# Reading a nanobody interface, mutation by mutation

The starting design is a 118-residue nanobody that sits against the helices of its target, a UPF0033 domain-containing protein from Sulfolobaceae.

Target sequence: MKVIKTNEVCPVVILKVMREWRTVSGEEELMVRTPWEAVTQELEKWCNETGNQYLGYTKENGEFVIRLKLRR

Starting design: EVQLVESGGGLVQPGGSLTLSCAASGSISDFMAMAWYRQAPGKKRELVAGILNSGFTIYMDSVKGRFTISRDNAKNSVYLQMNSLRAEDTAVYYCAAIPWNPDEPDYWGQGTLVTVSS

Folding the sequences together gives this model.
């Protein structure tokens, strides 16, 4: 539903995801579009650490399209 | 509300070390994250490091391996240990507290100046 599209590096992306997470009531899907493969790995780690669900990614036109399920 | 006061800035030679401290007027464990940002002259303010409520830490690549963020919840303080300092690290460093409540703005300190020069 919500989409974050960013060229920013992992630490900035993590904070952006957390800012979306704090607005969640119940459960929401979030899409992250990034050119950086490292973001896929760091978001998976973040989900595991925080109890959110990592749904994986696809690669579209040189871009990683990552899907998360955020819970509060 | 929280007030944040940074300290520990100063003049240091390249290769030197500094420890920045951020004292909060209230509980830092109530925040989603505590972070250090910096702003060099003529540049945008940028994230340096963050520590999430869970203890998970994040670092910009330019400081990874040289800087360490930590916190002491009992003292309501956040620290930035800066080692192997370079001229490019010269900036005003700001402590920030990122609240869980999305209707609350982020809280910022006044900043502490770090100058790395021979």
């Amino acid at each position: 539903m919500k989409v974050i599209k960013t060229n920013e590096v992992c630490p900035v992306v993590i904070l952006k995801v957390m800012r979306e997470w704090r607005t969640v009531s119940g459960e929401e899907e979030l899409m992250v579009r990034t050119p950086w493969e490292a973001v896929t790995q760091e978001l998976e780690k973040w989900c595991n650490e925080t109890g959110n669900q990592y749904l994986g990614y696809t690669k579209e036109n040189g871009e990683f399209v990552i899907r998360l399920k955020l819970r509060r | 509300e929280v007030q944040l006061v940074e300290s520990g800035g100063g003049l240091v030679q390249p290769g030197g070390s500094l420890t920045l401290s951020c004292a909060a007027s209230g509980s830092i464990s109530d925040f989603m994250a505590m972070a250090w940002y910096r702003q060099a002259p003529g540049k945008k303010r940028e994230l340096v490091a963050g520590i999430l409520n869970s203890g998970f830490t994040i670092y910009m690549d330019s400081v990874k391996g040289r800087f360490t963020i930590s916190r002491d919840n009992a003292k309501n303080s956040v620290y930035l240990q800066m080692n192997s300092l370079r001229a490019e690290d010269t900036a005003v460093y700001y402590c920030a507290a990122i609240p869980w409540n999305p209707d609350e703005p982020d809280y910022w300190g006044q900043g502490t100046l770090v100058t790395v020069s021979s």

Residues are numbered sequentially along each chain, not by an antibody scheme. The binder's CDR1 and CDR2 loops meet at target Met18, and CDR2 also reaches target Pro11, Ile14, Leu15 and Glu49. Binder framework residues Leu47 and Met60 lie around target Pro11. CDR3 touches the target between Leu15 and Thr23, with binder Asp106 forming a salt bridge to target Arg19.

Every structure and outcome here comes from computational prediction, and none from an assay. Each trial mutates the best binder so far, called the reference, which at first is the starting design.

## Trial 1: S54E and P102R

Q: Binder Ser54 in CDR2 grazes target Glu49, and Pro102 in CDR3 rests on target Arg22 and Thr23. Is the S54E, P102R variant predicted to be a stronger or weaker binder than the reference?

A: Weaker, so both mutations are dropped. The variant has no reliable pose. Each mutation would bring a charge near a like charge on the target, so repulsion is plausible at either site.

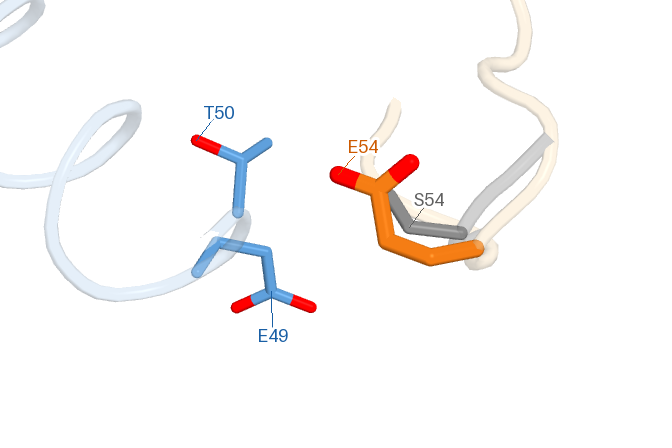
S54E is laid onto the reference's pose near target Glu49 and Thr50, with the old side chain gray, the new one orange and target residues blue. Dashes in these pictures mark polar contacts in a single prediction; only those that persist from model to model count as bonds in the text.

## Trial 2: M32L

Q: Binder Met32 in CDR1 lies against target Met18 and Arg22. Does M32L strengthen or weaken the modelled complex?

A: It weakens it greatly, and Met32 stays. The binder can no longer be placed with confidence. Leucine is also hydrophobic, but its shorter, branched shape may fit poorly among the present neighbours.

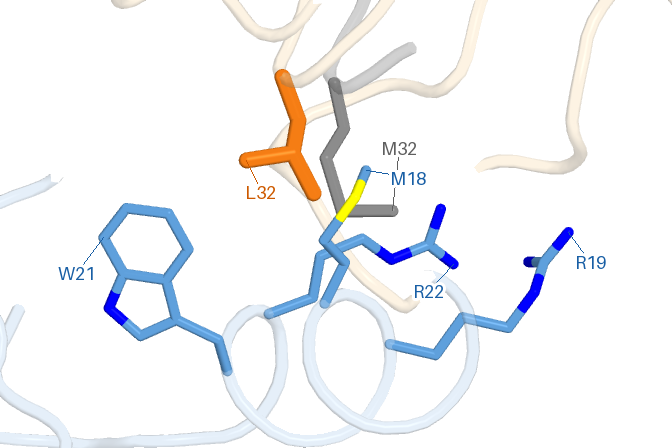
M32L is shown with target Met18, Arg19, Trp21 and Arg22.

## Trial 3: I58F and P102Q

Q: Binder Ile58 in CDR2 contacts target Pro11, Ile14 and Leu15, while binder Pro102 meets target Arg22 and Thr23. What do I58F and P102Q do to predicted affinity?

A: They lower it, and neither is kept. No dependable pose emerges. A phenyl ring may crowd the hydrophobic patch, or glutamine may loosen CDR3; the pair cannot separate these possibilities.

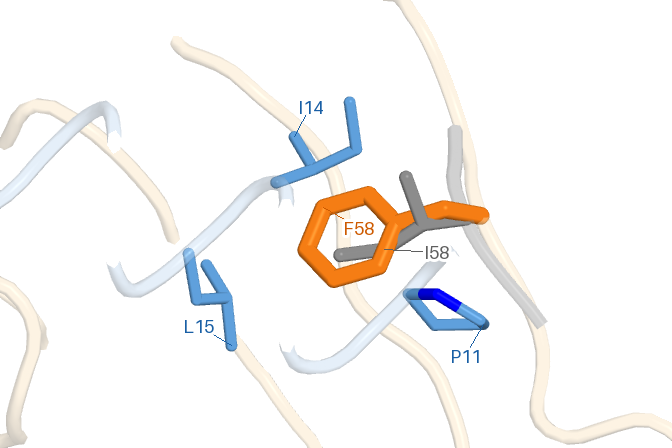
I58F is overlaid on the reference's pose beside target Pro11, Ile14 and Leu15.

## Trial 4: S54R and P102L

Q: Binder Ser54 only brushes target Glu49, whereas binder Pro102 presses on target Arg22 and Thr23. Is the S54R, P102L variant expected to bind more strongly or more weakly than the reference?

A: Far more weakly, so the reference stands. Arginine could in principle pair with the glutamate, and leucine keeps position 102 nonpolar, but the pose is too uncertain to show either contact. Neither mutation can be blamed alone.

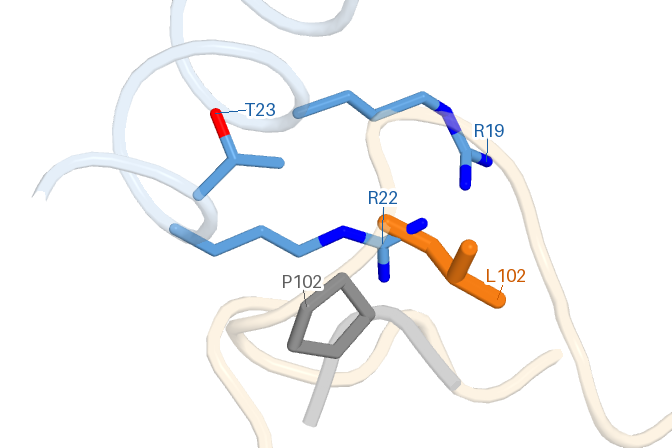
P102L is overlaid on the reference's pose near target Arg19, Arg22 and Thr23.

## Trial 5: P102S

Q: P102S alone replaces the binder proline that touches target Arg22 and Thr23. Does it strengthen or weaken the predicted complex?

A: It weakens it, and Pro102 stays. The pose is unreliable, but this time the loss belongs to one position. Proline's ring probably supplies both a packing surface and a backbone restraint, and losing these may also contribute to trials 1, 3 and 4.

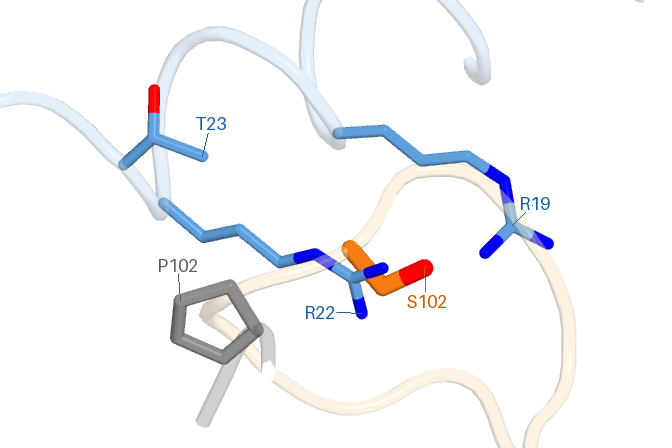
P102S is laid onto the reference's pose with target Arg19, Arg22 and Thr23.

## Trial 6: L52M and S54N

Q: In the binder's CDR2, Leu52 touches target Met18 and Ser54 grazes target Glu49. What do L52M and S54N do to computed affinity?

A: They raise it greatly, and this variant becomes the reference. Met52 keeps target Met18 and also reaches Trp21, Trp46 and Thr50. Binder Asn54 hydrogen-bonds to the backbone of target Glu49, although binder Ile58 loses target Leu15.

Methionine's long, flexible chain likely suits the aromatic surface, while asparagine's amide reaches farther than serine's hydroxyl. The two arrive together, so their shares of the gain are unknown.

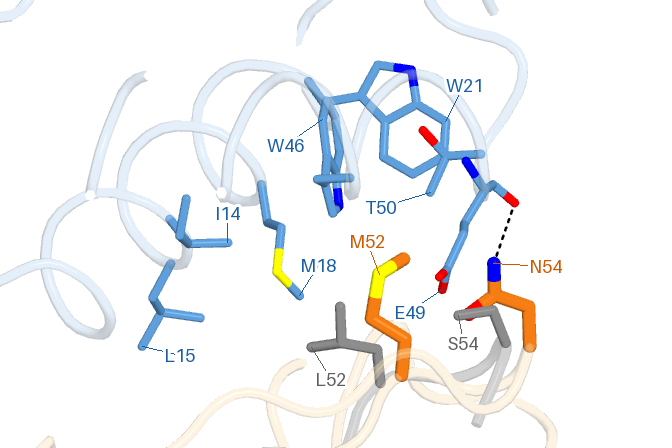
L52M and S54N appear with target residues including Met18, Trp21, Trp46, Glu49 and Thr50.

## Trial 7: Y59N

Q: Binder Tyr59 in CDR2 makes only glancing contact with target Pro11. Is the Y59N variant predicted to be a stronger or weaker binder than the reference?

A: Weaker, so Tyr59 stays. Asn59 grazes the same proline. Elsewhere, binder Met60 gains target Pro11 and binder Ile98 loses target Leu15. The effect seems indirect, perhaps because a bulky, largely nonpolar side chain here supports the binder's own structure.

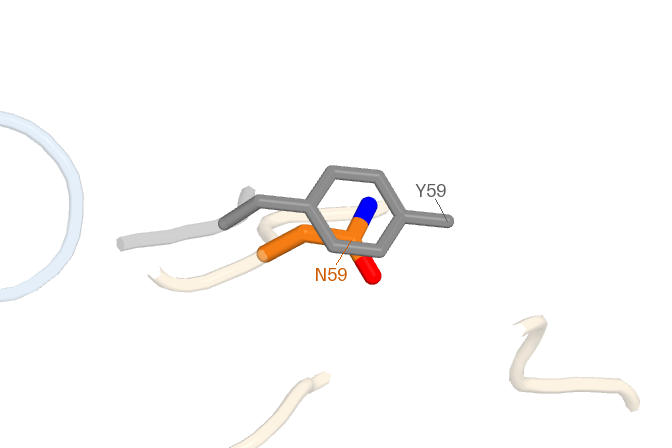
Y59N is shown with no target residue near enough to draw.

## Trial 8: I98N and P102Y

Q: In the binder's CDR3, Ile98 leans on target Leu15, and Pro102 on target Arg22 and Thr23. Do I98N and P102Y strengthen or weaken the modelled complex?

A: They weaken it greatly and are discarded. No trustworthy pose remains. The pair makes a hydrophobic contact residue polar and removes the proline, and either change could be costly.

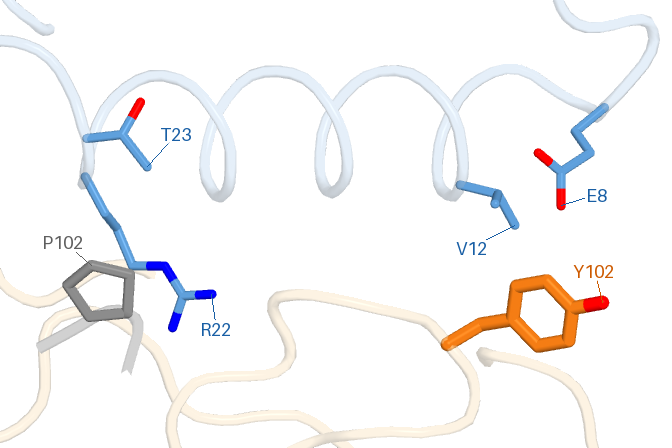
P102Y is overlaid on the reference's pose with target Glu8, Val12, Arg22 and Thr23.

## Trial 9: F56T

Q: Binder Phe56 in CDR2 lies across target Lys45, Trp46 and Glu49. What does F56T do to predicted affinity?

A: It lowers it sharply, and Phe56 stays. The variant's placement is uncertain. Threonine is probably too small to replace a ring that can cover both the tryptophan and the carbon chains of its charged neighbours.

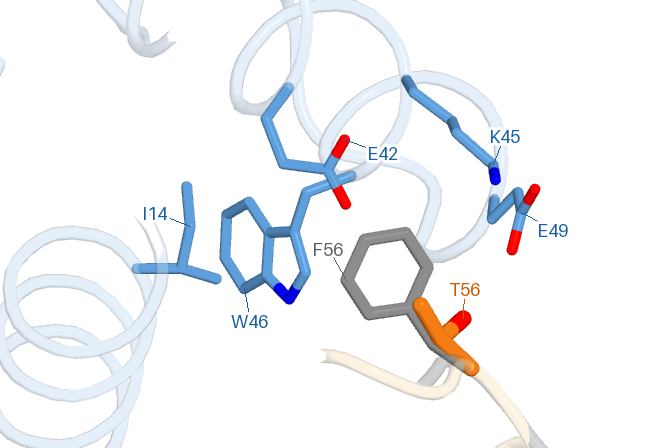
F56T is laid onto the reference's pose near target Ile14, Glu42, Lys45, Trp46 and Glu49.

## Trial 10: T57Q and I98Q

Q: Binder Thr57 in CDR2 has no lasting contact with the target, while binder Ile98 touches target Leu15. Is the T57Q, I98Q variant expected to be a stronger or weaker binder than the reference?

A: Far weaker, and neither mutation is kept. There is no reliable pose to inspect. As in trial 8, an amide replaces Ile98, suggesting that target Leu15 prefers a nonpolar partner, though neither trial isolates that change.

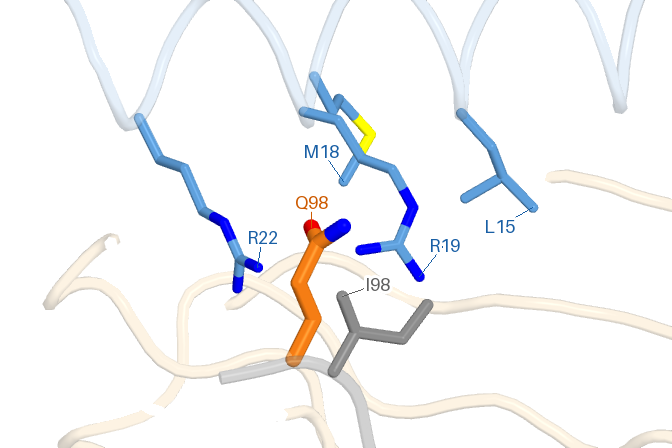
I98Q is shown with target Leu15, Met18, Arg19 and Arg22.

## Trial 11: M32Q and N54Q

Q: Binder Met32 contacts target Met18 and Arg22, and binder Asn54 hydrogen-bonds to the backbone of target Glu49. Do M32Q and N54Q strengthen or weaken the computed complex?

A: They weaken it greatly, so the reference stands. Gln32 touches target Met18 and hydrogen-bonds to its backbone, but loses target Arg22. Gln54 gives up the Glu49 bond and rests on target Trp21 and Thr50. Among other shifts, binder Met52 loses target Thr50 and binder Ile98 loses target Leu15.

The new hydrogen bond may not repay the cost of burying a polar group, and glutamine may be too long to reproduce asparagine's geometry.

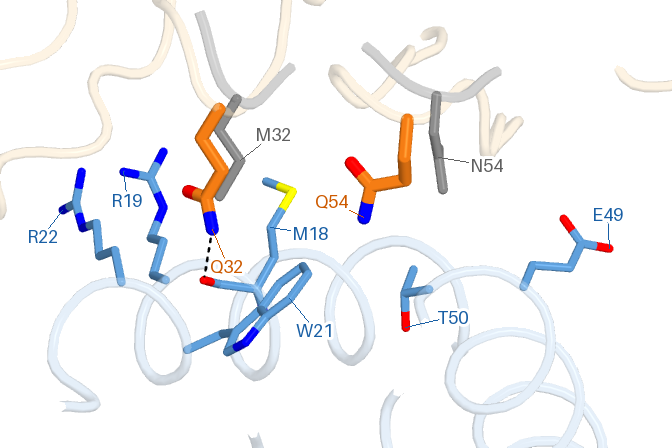
M32Q and N54Q appear with target residues including Met18, Trp21, Arg22, Glu49 and Thr50.

## Trial 12: I58V and W100T

Q: Binder Ile58 touches target Pro11 and Ile14, and Trp100 in CDR3 lies against target Trp21 and Arg72. What do I58V and W100T do to predicted affinity?

A: They lower it, and both are dropped. Val58 keeps both partners, but Thr100 only skims target Arg22 and Arg72. Losing the broad indole surface is the likelier cause, although the mutations are not separated and contacts also shift at binder Ala33, Met52 and Ile98.

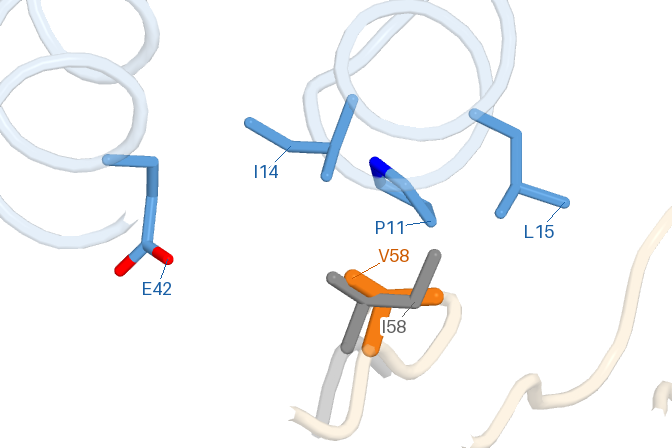
I58V is shown beside target Pro11, Ile14, Leu15 and Glu42.

## Trial 13: T57P

Q: Binder Thr57 makes no consistent target contact, but lies between Phe56 and Ile58, which do. Is the T57P variant modelled as a stronger or weaker binder than the reference?

A: Weaker, so Thr57 stays. Pro57 also lacks a steady partner, while binder Met60 gains target Val9, Pro11 and Val12. These contacts do not explain the loss; proline may strain the local backbone.

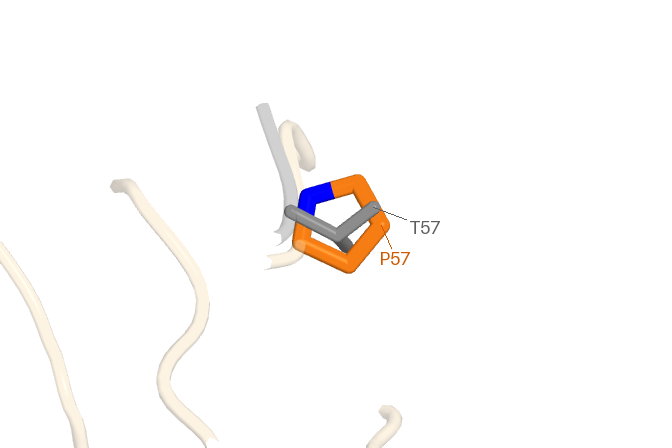
T57P is shown with no target residue within drawing distance.

## Trial 14: M32L

Q: Binder Met32 still touches target Met18 and Arg22, now in a reference carrying Met52 and Asn54. Does M32L strengthen or weaken the predicted complex?

A: It strengthens it, and the variant becomes the reference. Leu32 keeps both contacts and adds target Trp21.

The same mutation fares far worse in trial 2, and the backgrounds differ only at positions 52 and 54. Binder Met52 also touches target Met18 and Trp21, so the altered CDR2 may seat this patch in a way that suits leucine. A mutation's value can depend on its neighbours.

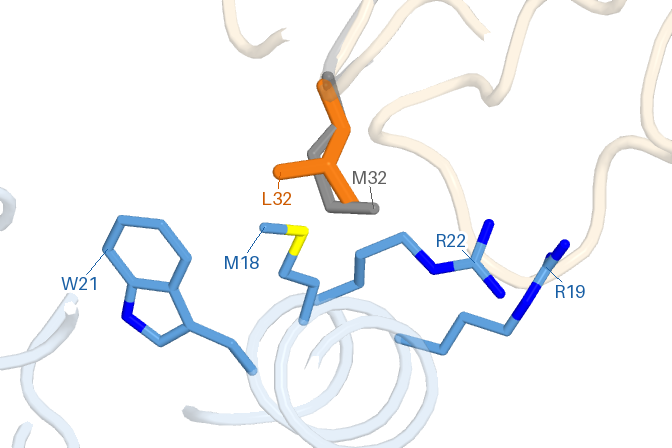
M32L appears beside target Met18, Arg19, Trp21 and Arg22.

## Trial 15: N54T and P99Q

Q: Binder Asn54 hydrogen-bonds to the backbone of target Glu49, while the backbone of Pro99 in CDR3 hydrogen-bonds to target Arg22. What do N54T and P99Q do to expected affinity?

A: They lower it sharply, and neither is kept. The pose is unresolved. Threonine may fall short of the target backbone, and glutamine may relax the loop shape that presents the other bond.

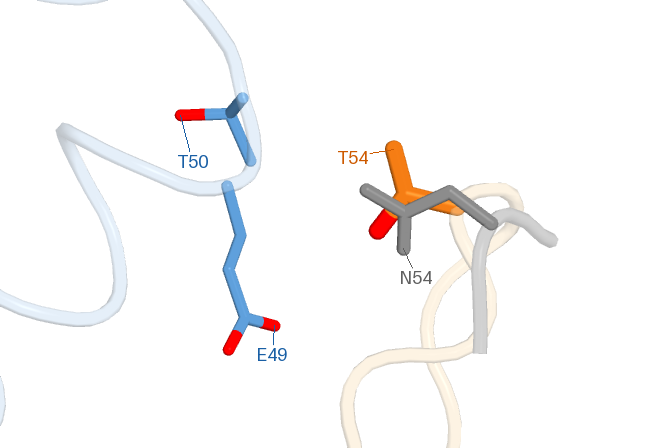
N54T is overlaid on the reference's pose beside target Glu49 and Thr50.

## Trial 16: L32M and I98V

Q: Binder Leu32 contacts target Met18, Trp21 and Arg22, and binder Ile98 now meets target Leu15 and Arg19. Is the L32M, I98V variant predicted to be a stronger or weaker binder than the reference?

A: Far weaker, so the reference stands. Met32 lacks the target Trp21 contact, Val98 merely brushes target Arg19 and Arg22, and binder Phe56 loses target Met18 and Glu42. Undoing trial 14 probably explains part of the loss, and valine's shorter reach may add to it.

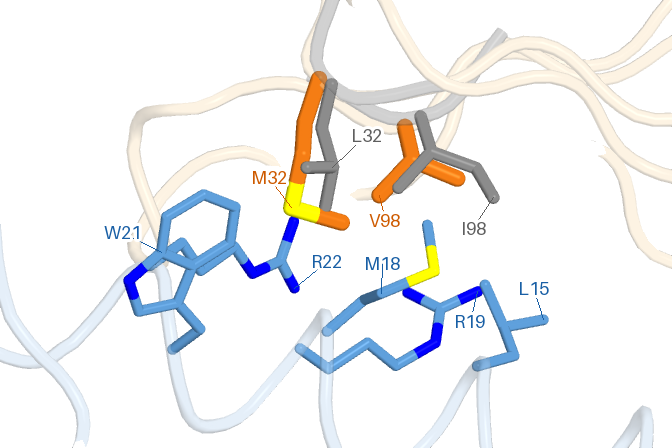
L32M and I98V are shown with target Leu15, Met18, Arg19, Trp21 and Arg22.

## Trial 17: L32E and Y59M

Q: Binder Leu32 sits among target Met18, Trp21 and Arg22, while binder Tyr59 grazes target Pro11. Do L32E and Y59M strengthen or weaken the modelled complex?

A: They weaken it greatly and are discarded. No firm pose emerges. Despite the nearby arginine, glutamate would put a charge against a largely nonpolar patch. That is the likelier problem, though Y59M is not tested alone.

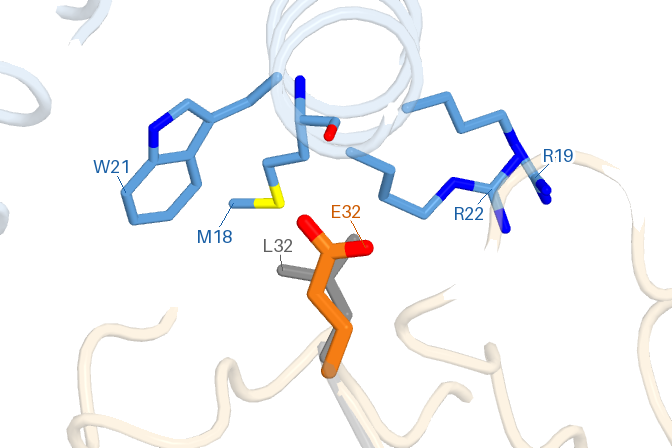
L32E is laid onto the reference's pose with target Met18, Arg19, Trp21 and Arg22.

## Trial 18: A33L

Q: Binder Ala33 in CDR1 has no persistent contact with the target. What does A33L do to computed affinity?

A: It raises it, and this variant becomes the reference. Leu33 reaches target Met18, while binder Leu47 loses target Val12 and Leu15. The larger side chain probably fills space beside the methionine, which appears to be worth more than the lost framework contacts.

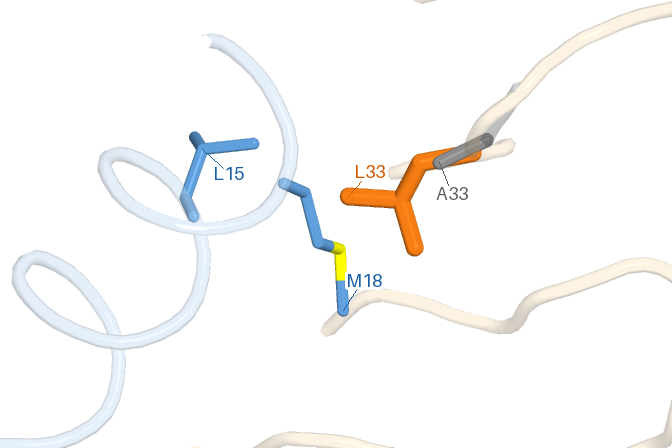
A33L is shown with target Leu15 and Met18.

## Trial 19: Y59L

Q: Binder Tyr59 still only skims target Pro11. Is the Y59L variant predicted to be a stronger or weaker binder than the reference?

A: Neither: it is about on par, and the reference keeps Tyr59. Leu59 makes the same faint contact. Together with the loss from Y59N, this suggests that nonpolar bulk matters more here than the aromatic ring or its hydroxyl.

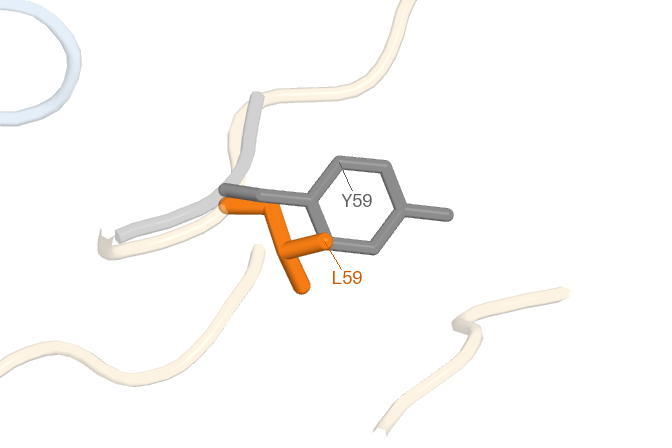
Y59L is shown with no target residue close enough to include.

## The final design

The best design is the variant from trial 18, carrying M32L, A33L, L52M and S54N. It is predicted to bind far better than the starting design, and its interface is modelled with confidence.

Final design: EVQLVESGGGLVQPGGSLTLSCAASGSISDFLLMAWYRQAPGKKRELVAGIMNNGFTIYMDSVKGRFTISRDNAKNSVYLQMNSLRAEDTAVYYCAAIPWNPDEPDYWGQGTLVTVSS

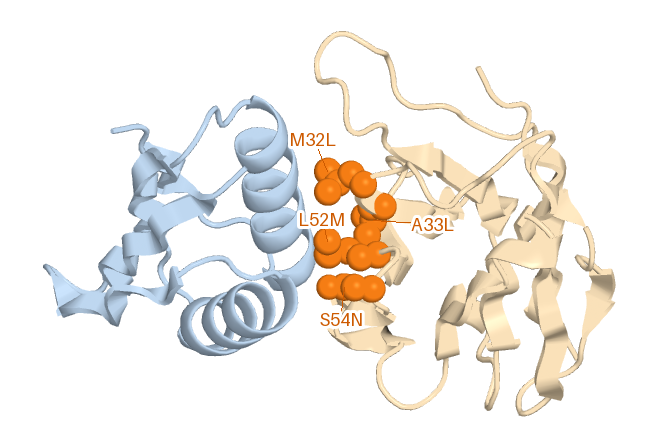
The whole final complex is shown with the target pale blue, the binder pale orange and the side chains that differ from the start as orange spheres.

## What this target wants from a binder

The predictions favor a hydrophobic cluster around target Met18 and Trp21, built from binder Leu32, Leu33 and Met52. Leucine at 32 helps only in the background containing Met52 and Asn54. Next to this cluster, they favor a broad ring at binder position 56, spanning target Met18, Glu42, Lys45, Trp46 and Glu49, and asparagine at 54 to bond with the backbone of target Glu49. Binder Ile58 supplies an aliphatic partner for target Pro11 and Ile14.

In CDR3, the favored design keeps Ile98 against target Leu15 and Arg19, Trp100 against target Trp21, Arg22 and Arg72, and Pro99 and Pro102 beside target Arg22. Of these binder residues, only Pro102 is tested alone. The salt bridge from binder Asp106 to target Arg19 is retained, but its value is untested.

The predictions disfavor a small side chain at binder position 56, proline at 57, asparagine at 59 and replacement of Pro102. Paired mutations also argue against polar residues at 32 and 98, and against shrinking 98 or 100. Overall, they favor closely fitted nonpolar side chains on the target's helices, with polar groups placed where they can reach a partner.